How does a binder hold a surface where greasy side chains lie among acidic ones, beside a strand that offers backbone hydrogen bonds? That is the problem posed by this site on a toxin from a Rhizobiaceae bacterium, and the binder facing it is a 118-residue nanobody.

Target sequence: MARYRLSRIADQKIESIYEYSILRFGEAQADSYFLGLHDLFELLASNPLMGQEEPELGDGIRRFLYEAHIVFYRPMSDGVLILDLKGVRQR

Starting nanobody: QVQLVESGGGLVQPGGSLRLSCVDSRSIFFFSTRNWYRQAPGKERELVAALTVRGSTDYADSVKGRFTISRDNAKNTVYLQMRDLKPEDTAVYYCNLELLREDADDPWGQGTQVTVSS

Predicted complex (target, then binder):
Amino acid sequence: MARYRLSRIADQKIESIYEYSILRFGEAQADSYFLGLHDLFELLASNPLMGQEEPELGDGIRRFLYEAHIVFYRPMSDGVLILDLKGVRQR
Amino acid sequence: QVQLVESGGGLVQPGGSLRLSCVDSRSIFFFSTRNWYRQAPGKERELVAALTVRGSTDYADSVKGRFTISRDNAKNTVYLQMRDLKPEDTAVYYCNLELLREDADDPWGQGTQVTVSS
């Protein structure tokens, strides 16, 4: 069965983003955003090649835009490894 | 490292109620299935309740209708509300997370004792 796993970096980023989202937007909006993110990770695990290749970051690394964040991941034999998340506004 | 701390155990009479809490300020419970297990003296550890990311619940047959698992994601806390407690519910209760981490084992708390005695 296909599944997603989180790198240590992704896990830490997710925690930071969630804490910020609670403070900035409130619990309901933060939870809704993160349910959608969970659903995306499951979709990527079932469709590992759907994201755009990002060869400048390394072989096999792909990216997918989710709302305010870009999800970086790598296909695995039974799903995906979520490598990192970065905000889309980098100014 | 994730560190889980259970609380809320104690001594109660049959028919009583307790609410157990499990908290960790170092990880997001949101992306983990949250479990309560228990272990009675001389018995193997058994799953009591589970709560998935999307909020689905599962209960051991022996506790259905009496125990409720719930969460407060903003506080990184999972709860086990226990009602109509019976002597056979006497055990150490442990919380556990099913992490989806590549590089870490699933964390366990140290447990909280629940004793149901007349």
């Amino acid at each position: 069965m296909a599944r997603y796993r989180l790198s240590r970096i992704a896990d830490q980023k997710i925690e930071s983003i969630y804490e910020y989202s609670i403070l900035r937007f409130g619990e309901a909006q933060a939870d809704s955003y993160f349910l959608g993110l969970h659903d995306l990770f499951e979709l990527l695990a079932s469709n590992p090649l759907m994201g755009q290749e990002e060869p400048e970051l390394g072989d096999g690394i792909r990216r997918f835009l989710y709302e305010a964040h870009i999800v970086f991941y790598r296909p695995m034999s039974d799903g995906v490894l979520i490598l990192d998340l970065k905000g889309v506004r980098q100014r | 490292q994730v560190q889980l701390v259970e609380s809320g155990g104690g001594l109660v009479q049959p028919g009583g109620s307790l609410r157990l809490s499990c908290v960790d300020s170092r990880s997001i419970f949101f992306f983990s299935t949250r479990n309560w297990y228990r272990q009675a003296p001389g018995k193997e550890r058994e799953l009591v309740a589970a709560l998935t990311v999307r909020g689905s619940t599962d209960y051991a047959d022996s506790v259905k209708g009496r125990f409720t698992i719930s969460r407060d994601n903003a506080k990184n806390t999972v709860y086990l509300q226990m009602r109509d407690l019976k002597p056979e519910d006497t055990a150490v209760y442990y919380c556990n997370l099913e992490l989806l981490r590549e590089d870490a084992d699933d964390p366990w708390g140290q447990g909280t004792q629940v004793t149901v005695s007349s």

Every structure and binding effect here is inferred by computation, not observed in an experiment. Each candidate makes swaps in the incumbent, the best design so far, and is compared with it. Numbering runs sequentially along each chain and follows no antibody scheme.

## Candidate 1

Problem: Is the R34Q/E102V variant predicted to bind less or more avidly than the starting design?

Solution: More avidly, by prediction, and both swaps are kept. In CDR3, Val102 preserves the glutamate's backbone hydrogen bond with target Leu6 and its packing against target Leu81, a neighbour that plausibly suits a nonpolar side chain. CDR1 position 34 has no steady contact before or after. Elsewhere, binder Asn73 gains a hydrogen bond to target Asp31 while some packing is lost. Neither swap can be credited alone.

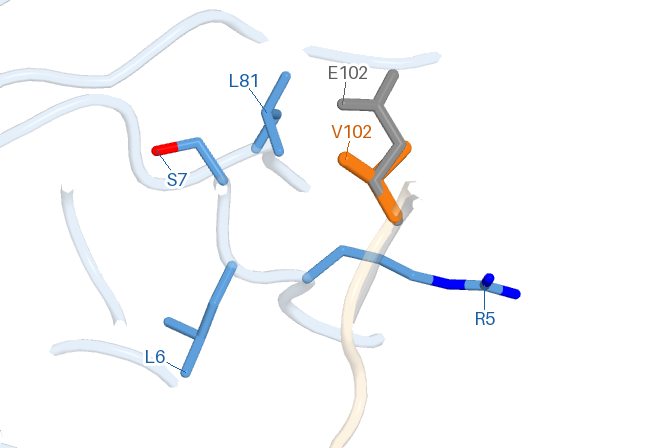
E102V beside target Arg5, Leu6 and Leu81, with the old side chain gray, the new one orange and target residues blue. Only one of the repeated predictions is pictured each time, with dashes for its possible hydrogen bonds; the text counts only contacts that most of the models share.

## Candidate 2

Problem: Hypothetically, would L100T/R101K make this nanobody worse or better at binding?

Solution: Far worse, as modelled. In the incumbent's CDR3, Leu100 rests on target Tyr4 and pairs backbones with target Leu6, while Arg101 forms a salt bridge with target Asp11. The variant has no reliable pose, so its contacts are unknown. Keeping the positive charge is not enough to save this pair.

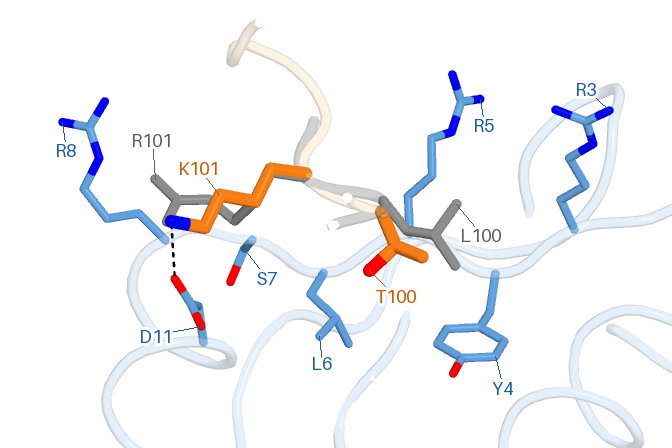
L100T/R101K beside target Tyr4, Leu6, Arg8 and Asp11.

## Candidate 3

Problem: Is the R54N/R101W variant predicted to bind more strongly?

Solution: No, it is predicted to bind far more weakly and cannot be placed with confidence. The swaps remove two salt-bridging side chains: Arg54 in CDR2, which meets target Asp39, and Arg101 in CDR3, which meets target Asp11. Neutral replacements probably match this acidic surface poorly.

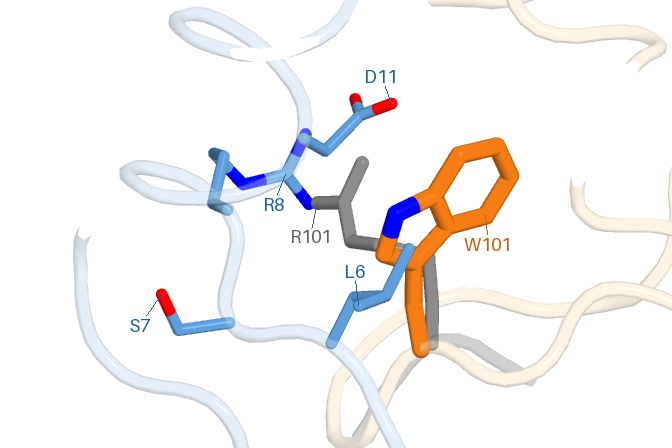
R101W beside target Leu6, Ser7, Arg8 and Asp11.

## Candidate 4

Problem: What, in summary, is the computed binding consequence of R101E?

Solution: Greatly reduced predicted binding, with no dependable pose. Binder Arg101 lies near the like charge of target Arg8, but it also packs along target Leu6, Arg8 and Asp11 and pairs with that aspartate. Glutamate is shorter and would likely repel target Asp11. This lone swap shows that position 101 matters in itself.

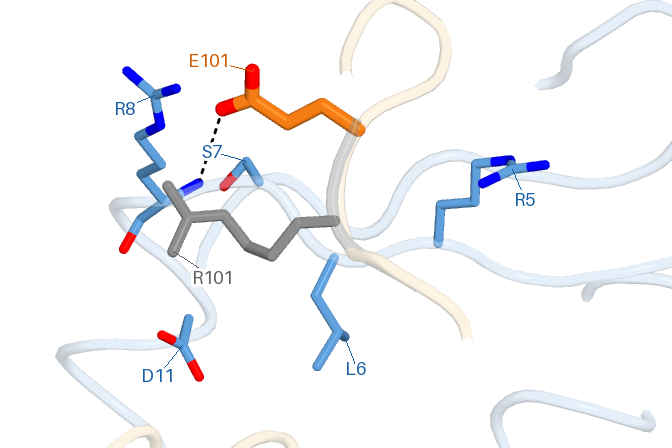
R101E beside target Leu6, Arg8 and Asp11.

## Candidate 5

Problem: Is V53L/L100A expected to increase affinity for the target?

Solution: No; a large decrease is expected. In CDR2, Leu53 meets target His38 as valine does. Binder Ala100 keeps the backbone bond and touches target Tyr4 and Leu6, while packing shifts around CDR1 and binder Arg101. The contacts hardly explain so large a drop, though alanine may bury too little surface.

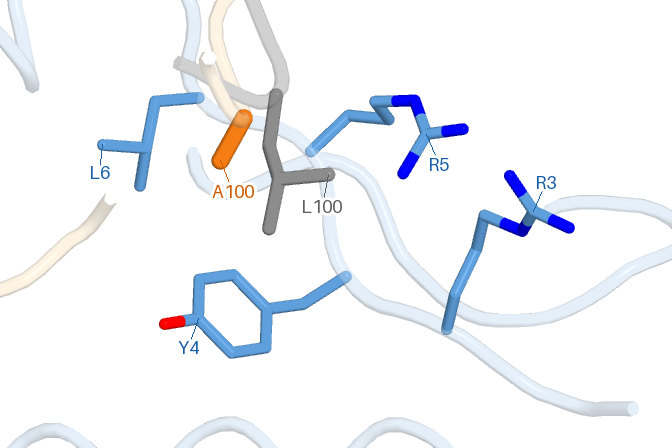
L100A beside target Arg3, Tyr4, Arg5 and Leu6.

## Candidate 6

Problem: What is the verdict on R26Y: a help, a hindrance, or neither for predicted binding?

Solution: A predicted hindrance. Arg26 in CDR1 forms a salt bridge with target Asp11 and lies against target Glu15, whereas tyrosine only grazes that glutamate. Binder Ile28, Phe30 and Arg101 also lose some packing. A positive charge seems the better match for these two acids.

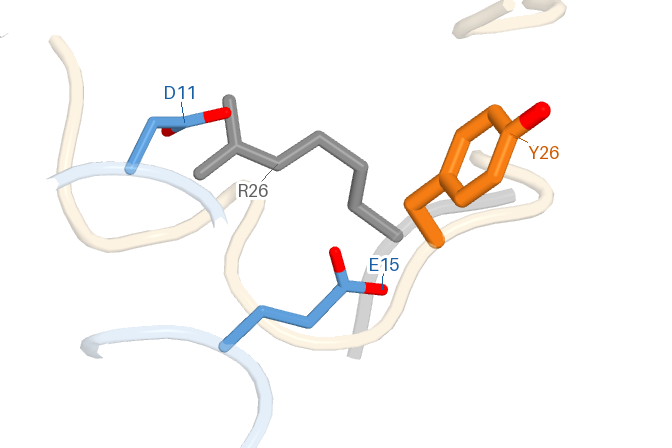
R26Y beside target Asp11 and Glu15.

## Candidate 7

Problem: Does the modelled F29R/F30R/V53T/R101Y variant bind less or more avidly than the incumbent?

Solution: Far less avidly in the model, with no trustworthy pose. Binder Phe29 has no steady contact to lose, but Phe30 covers target Tyr18, Asp31 and Leu35, and binder Val53 meets target His38. Tyrosine at 101 also gives up the charge that pairs with target Asp11. The blame cannot be divided among the swaps.

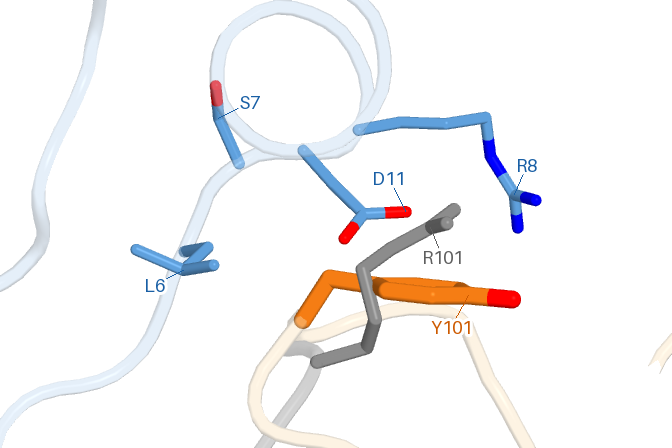
R101Y beside target Leu6, Ser7, Arg8 and Asp11.

## Candidate 8

Problem: Hypothetically, would F31N make binding worse or better?

Solution: Better, as computed, and this becomes the incumbent. Phe31 in CDR1 sits against target Ile14, Phe34, His38 and Phe41. Asparagine packs against target Leu6 and Ile14 and adds hydrogen bonds to target His38 and to both the side chain and backbone of target Asp11. Binder Phe30, Val53 and Arg54 gain packing, although Ser27 and Ile28 lose some contact. This greasy-looking pocket apparently rewards a small amide that satisfies its polar groups.

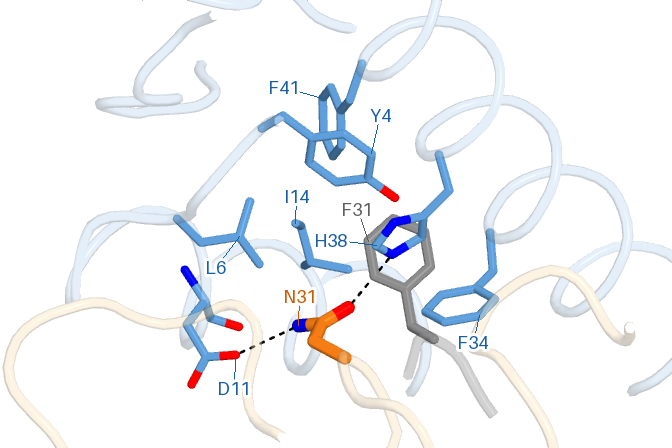
F31N among target Leu6, Asp11, Ile14, Phe34, His38 and Phe41.

## Candidate 9

Problem: Is the L99I variant predicted to bind more strongly?

Solution: No, far weaker binding is predicted. Leu99 in CDR3 only brushes target Arg5, and isoleucine makes no lasting contact. However, binder Leu100 and Arg101 both lose their backbone hydrogen bonds to target Arg5, while binder Ser27 gains a bond to target Glu15. In this setting, branching closer to the backbone may disturb the loop.

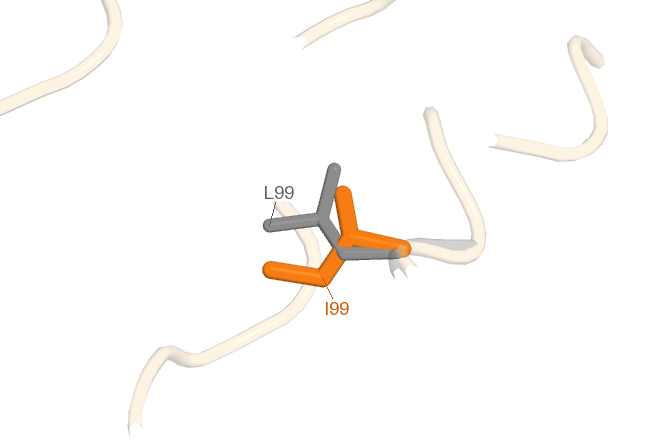
L99I, with no target residue near enough to be drawn.

## Candidate 10

Problem: In brief, what does F30I/N31F/L99P/V102E do to computed binding?

Solution: It sharply reduces predicted binding. Restoring binder Phe31 trades hydrogen bonds to target Asp11 and His38 for aromatic packing. Binder Ile30 loses contact with target Glu15, and binder Glu102 packs against target Leu81 instead of Arg5, which gains a bond from the backbone of binder Pro99. Binder Arg54 also loses its salt bridge, by now with target Glu42. Undoing F31N probably contributes.

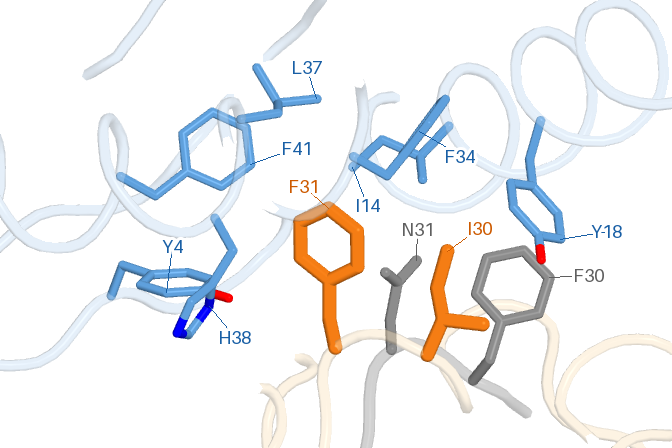
F30I/N31F among target Ile14, Tyr18, Phe34, His38 and Phe41.

## Candidate 11

Problem: Is R26L/S27G/N31D/R101V expected to increase affinity?

Solution: No; a steep decrease is expected, and no convincing pose emerges. Binder Arg26 and Ser27 make only glancing contacts in this incumbent, so the other swaps are likelier causes. Aspartate at 31 would put a negative charge beside target Asp11, and valine at 101 lacks arginine's reach along target Arg8 and Asp11.

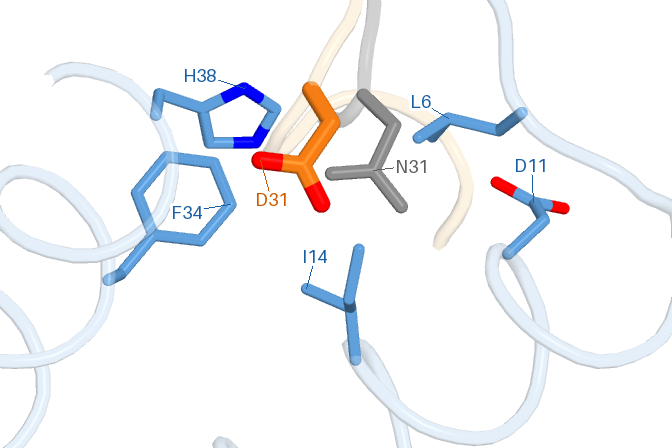
N31D laid onto the earlier design's pose, near target Asp11, Ile14 and His38.

## Candidate 12

Problem: Would you call L100G/R101P a help, a hindrance, or neither for modelled binding?

Solution: A severe predicted hindrance, leaving the pose unresolved. Both original residues use their backbones to bond with target Arg5, and binder Leu100 also pairs with target Leu6. Glycine removes side-chain packing and adds flexibility, while proline has no backbone NH and fits strands poorly. Either could upset the pairing.

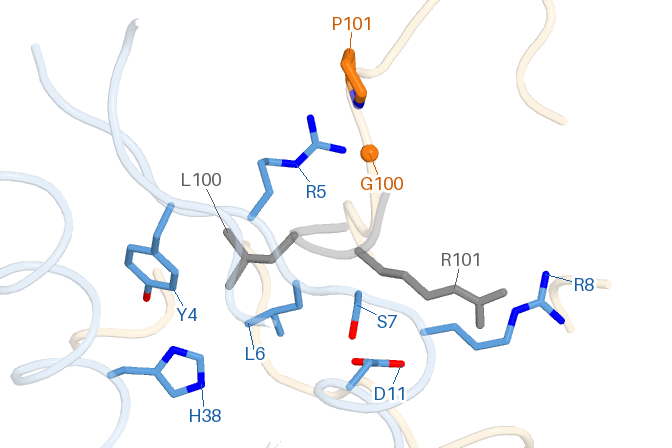
L100G/R101P laid onto the earlier design's pose, near target Tyr4, Arg5, Leu6 and Asp11.

## Candidate 13

Problem: Is F30K/D58K/L99I/A104G computed to bind less or more avidly than the incumbent?

Solution: More avidly, by prediction, and all four swaps carry forward. In CDR1, Lys30 keeps the phenylalanine's packing against target Tyr18 and Phe34 and turns its contact with target Glu15 into a salt bridge. Binder Ser27 gains a hydrogen bond to target Asp11, while binder Val102 loses packing on target Arg5. Binder positions 58 and 104 have no steady contact either way, and position 99 still skims target Arg5.

The new salt bridge is a plausible cause, but it is not isolated. L99I, damaging alone, is tolerated in this company for reasons the contacts leave unclear.

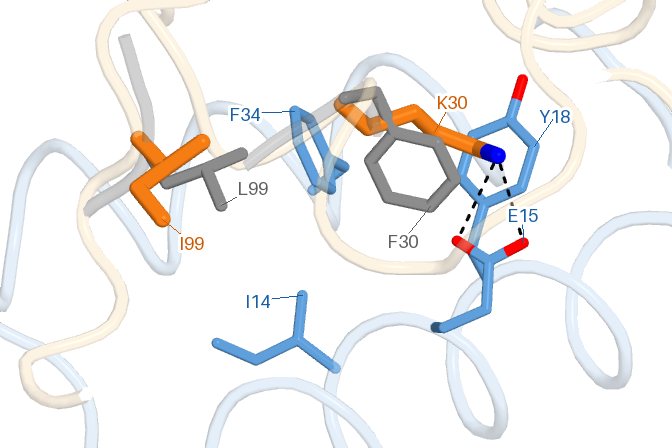
F30K/L99I shown with target Ile14, Glu15, Tyr18 and Phe34.

## Candidate 14

Problem: Hypothetically, would K30A/R101W leave the nanobody worse or better at binding?

Solution: Far worse in the prediction, with no credible pose. Alanine at 30 cannot supply lysine's salt bridge to target Glu15 and offers little to target Tyr18 and Phe34. Tryptophan at 101 puts a rigid, neutral ring in place of the arginine lying along target Arg8 and Asp11. Both may contribute.

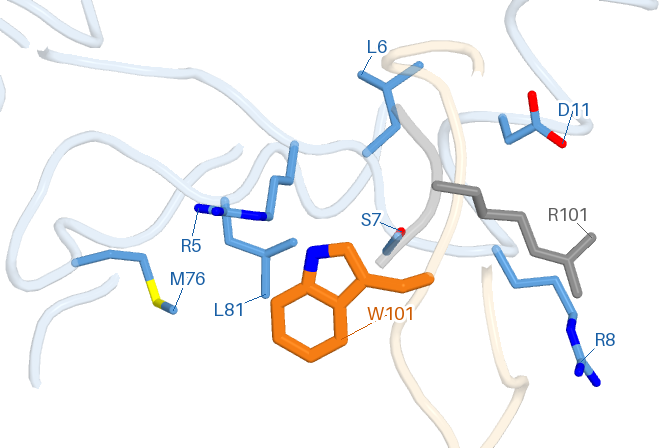
R101W beside target Arg5, Arg8, Asp11 and Leu81.

## Candidate 15

Problem: Is the V53A/L100I variant predicted to bind more strongly?

Solution: No, it is predicted to bind much more weakly, and its placement is uncertain. Alanine trims the side chain that rests on target Phe34 and His38. Isoleucine moves the branch point of the residue fitted against target Tyr4 and Leu6. Both remain nonpolar, which suggests that size or shape matters at one or both positions.

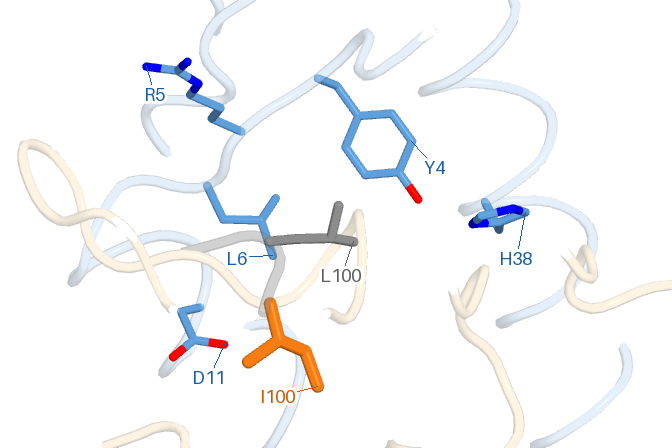
L100I beside target Tyr4, Arg5, Leu6 and His38.

## Candidate 16

Problem: How would you summarise the modelled effect of V53A/R54Y/L100F/D103L?

Solution: Much reduced predicted binding, in a different pose. Binder Phe100 reaches target Ile14, Phe34, His38 and Phe41. Binder Leu103 pairs backbones with target Leu6, whereas the aspartate only grazes target Arg8. Binder Ala53 and Tyr54 both move to target Leu35, giving up contact with target His38 and the salt bridge to target Glu42. The new packing apparently cannot repay the loss of the old arrangement.

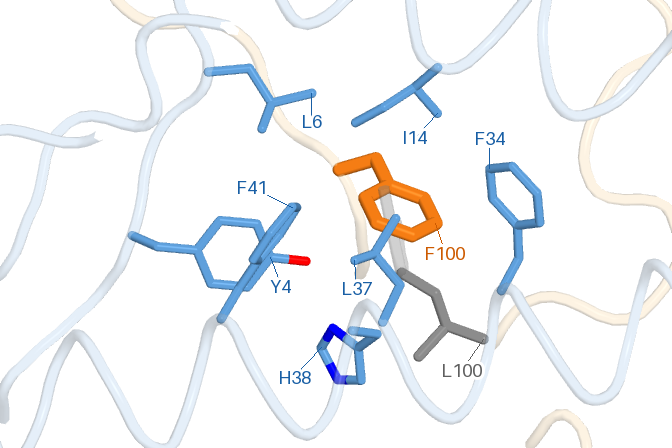
L100F with the old binder laid onto the new pose, among target Tyr4, Leu6, Ile14, Phe34, His38 and Phe41.

## Candidate 17

Problem: Is S27R/I99W/L100P/V102R expected to raise affinity?

Solution: No; a large fall is expected, without a reliable pose. Binder Ser27, which bonds to target Asp11, is replaced along with three CDR3 residues beside the target strand. Proline at 100 may break the backbone pairing with target Leu6, tryptophan may crowd the loop, and arginine at 102 may suit target Leu81 poorly.

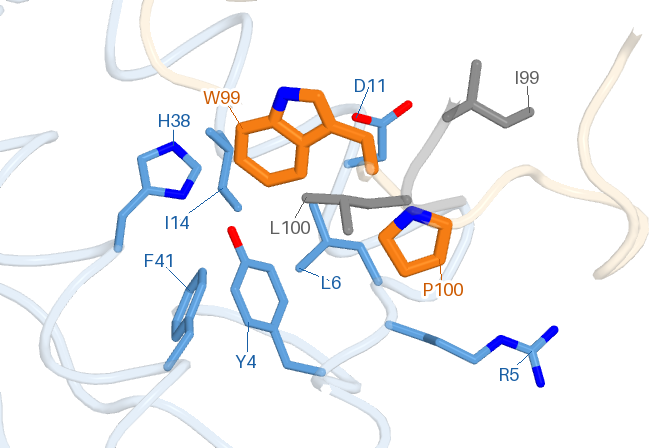
I99W/L100P near target Tyr4, Arg5, Leu6 and His38.

## Candidate 18

Problem: Could you give a verdict on R54H: a help, a hindrance, or neither for predicted binding?

Solution: A major predicted hindrance, and the variant cannot be confidently placed. Binder Arg54 stretches along target His38, Asp39 and Glu42, forming a salt bridge with the last. Histidine is shorter and mostly neutral, so it probably supplies neither the reach nor the charge.

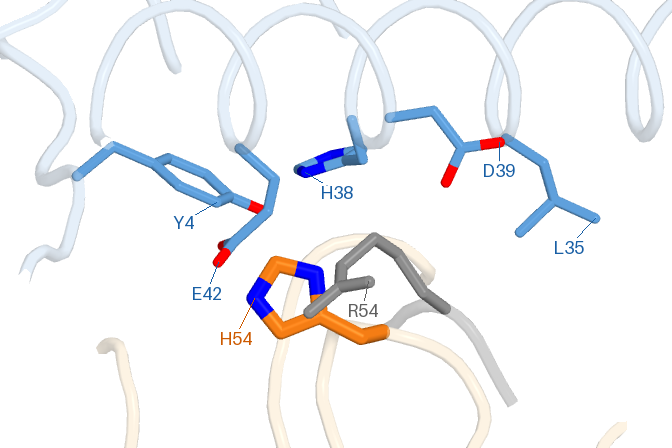
R54H laid onto the earlier design's pose, near target His38, Asp39 and Glu42.

## What this target wants

The best design is candidate 13, which carries F30K/F31N/R34Q/D58K/L99I/E102V/A104G relative to the start. It is predicted to bind far better than the starting nanobody, through a confidently modelled interface.

Final sequence: QVQLVESGGGLVQPGGSLRLSCVDSRSIFKNSTQNWYRQAPGKERELVAALTVRGSTKYADSVKGRFTISRDNAKNTVYLQMRDLKPEDTAVYYCNLEILRVDGDDPWGQGTQVTVSS

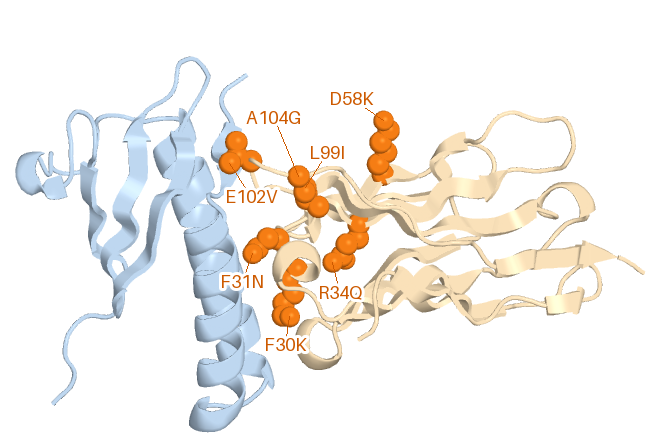
The whole final complex, with the target pale blue, the binder pale orange and side chains that differ from the start as orange spheres.

The predictions favor a CDR3 whose backbone bonds to target Arg5 and Leu6, with leucine at 100, arginine at 101 and, less certainly, valine at 102. Every candidate altering 100 or 101 fares far worse, although only R101E tests either position alone.

Against the helices, they favor a small neutral amide at binder position 31, bonding to target Asp11 and His38, and a long positive side chain at 54, reaching target Glu42. Single swaps support both choices. Evidence from combined swaps also points to binder Lys30, which joins aromatic contact to a salt bridge with target Glu15, and binder Val53, which rests on target Phe34 and His38.

The predictions argue against acids facing target Asp11, against removing the binder's interface arginines, and against glycine or proline in the paired stretch of CDR3. Extra aromatic bulk is no dependable gain, and even a swap as mild as leucine to isoleucine needs judging in the design that carries it.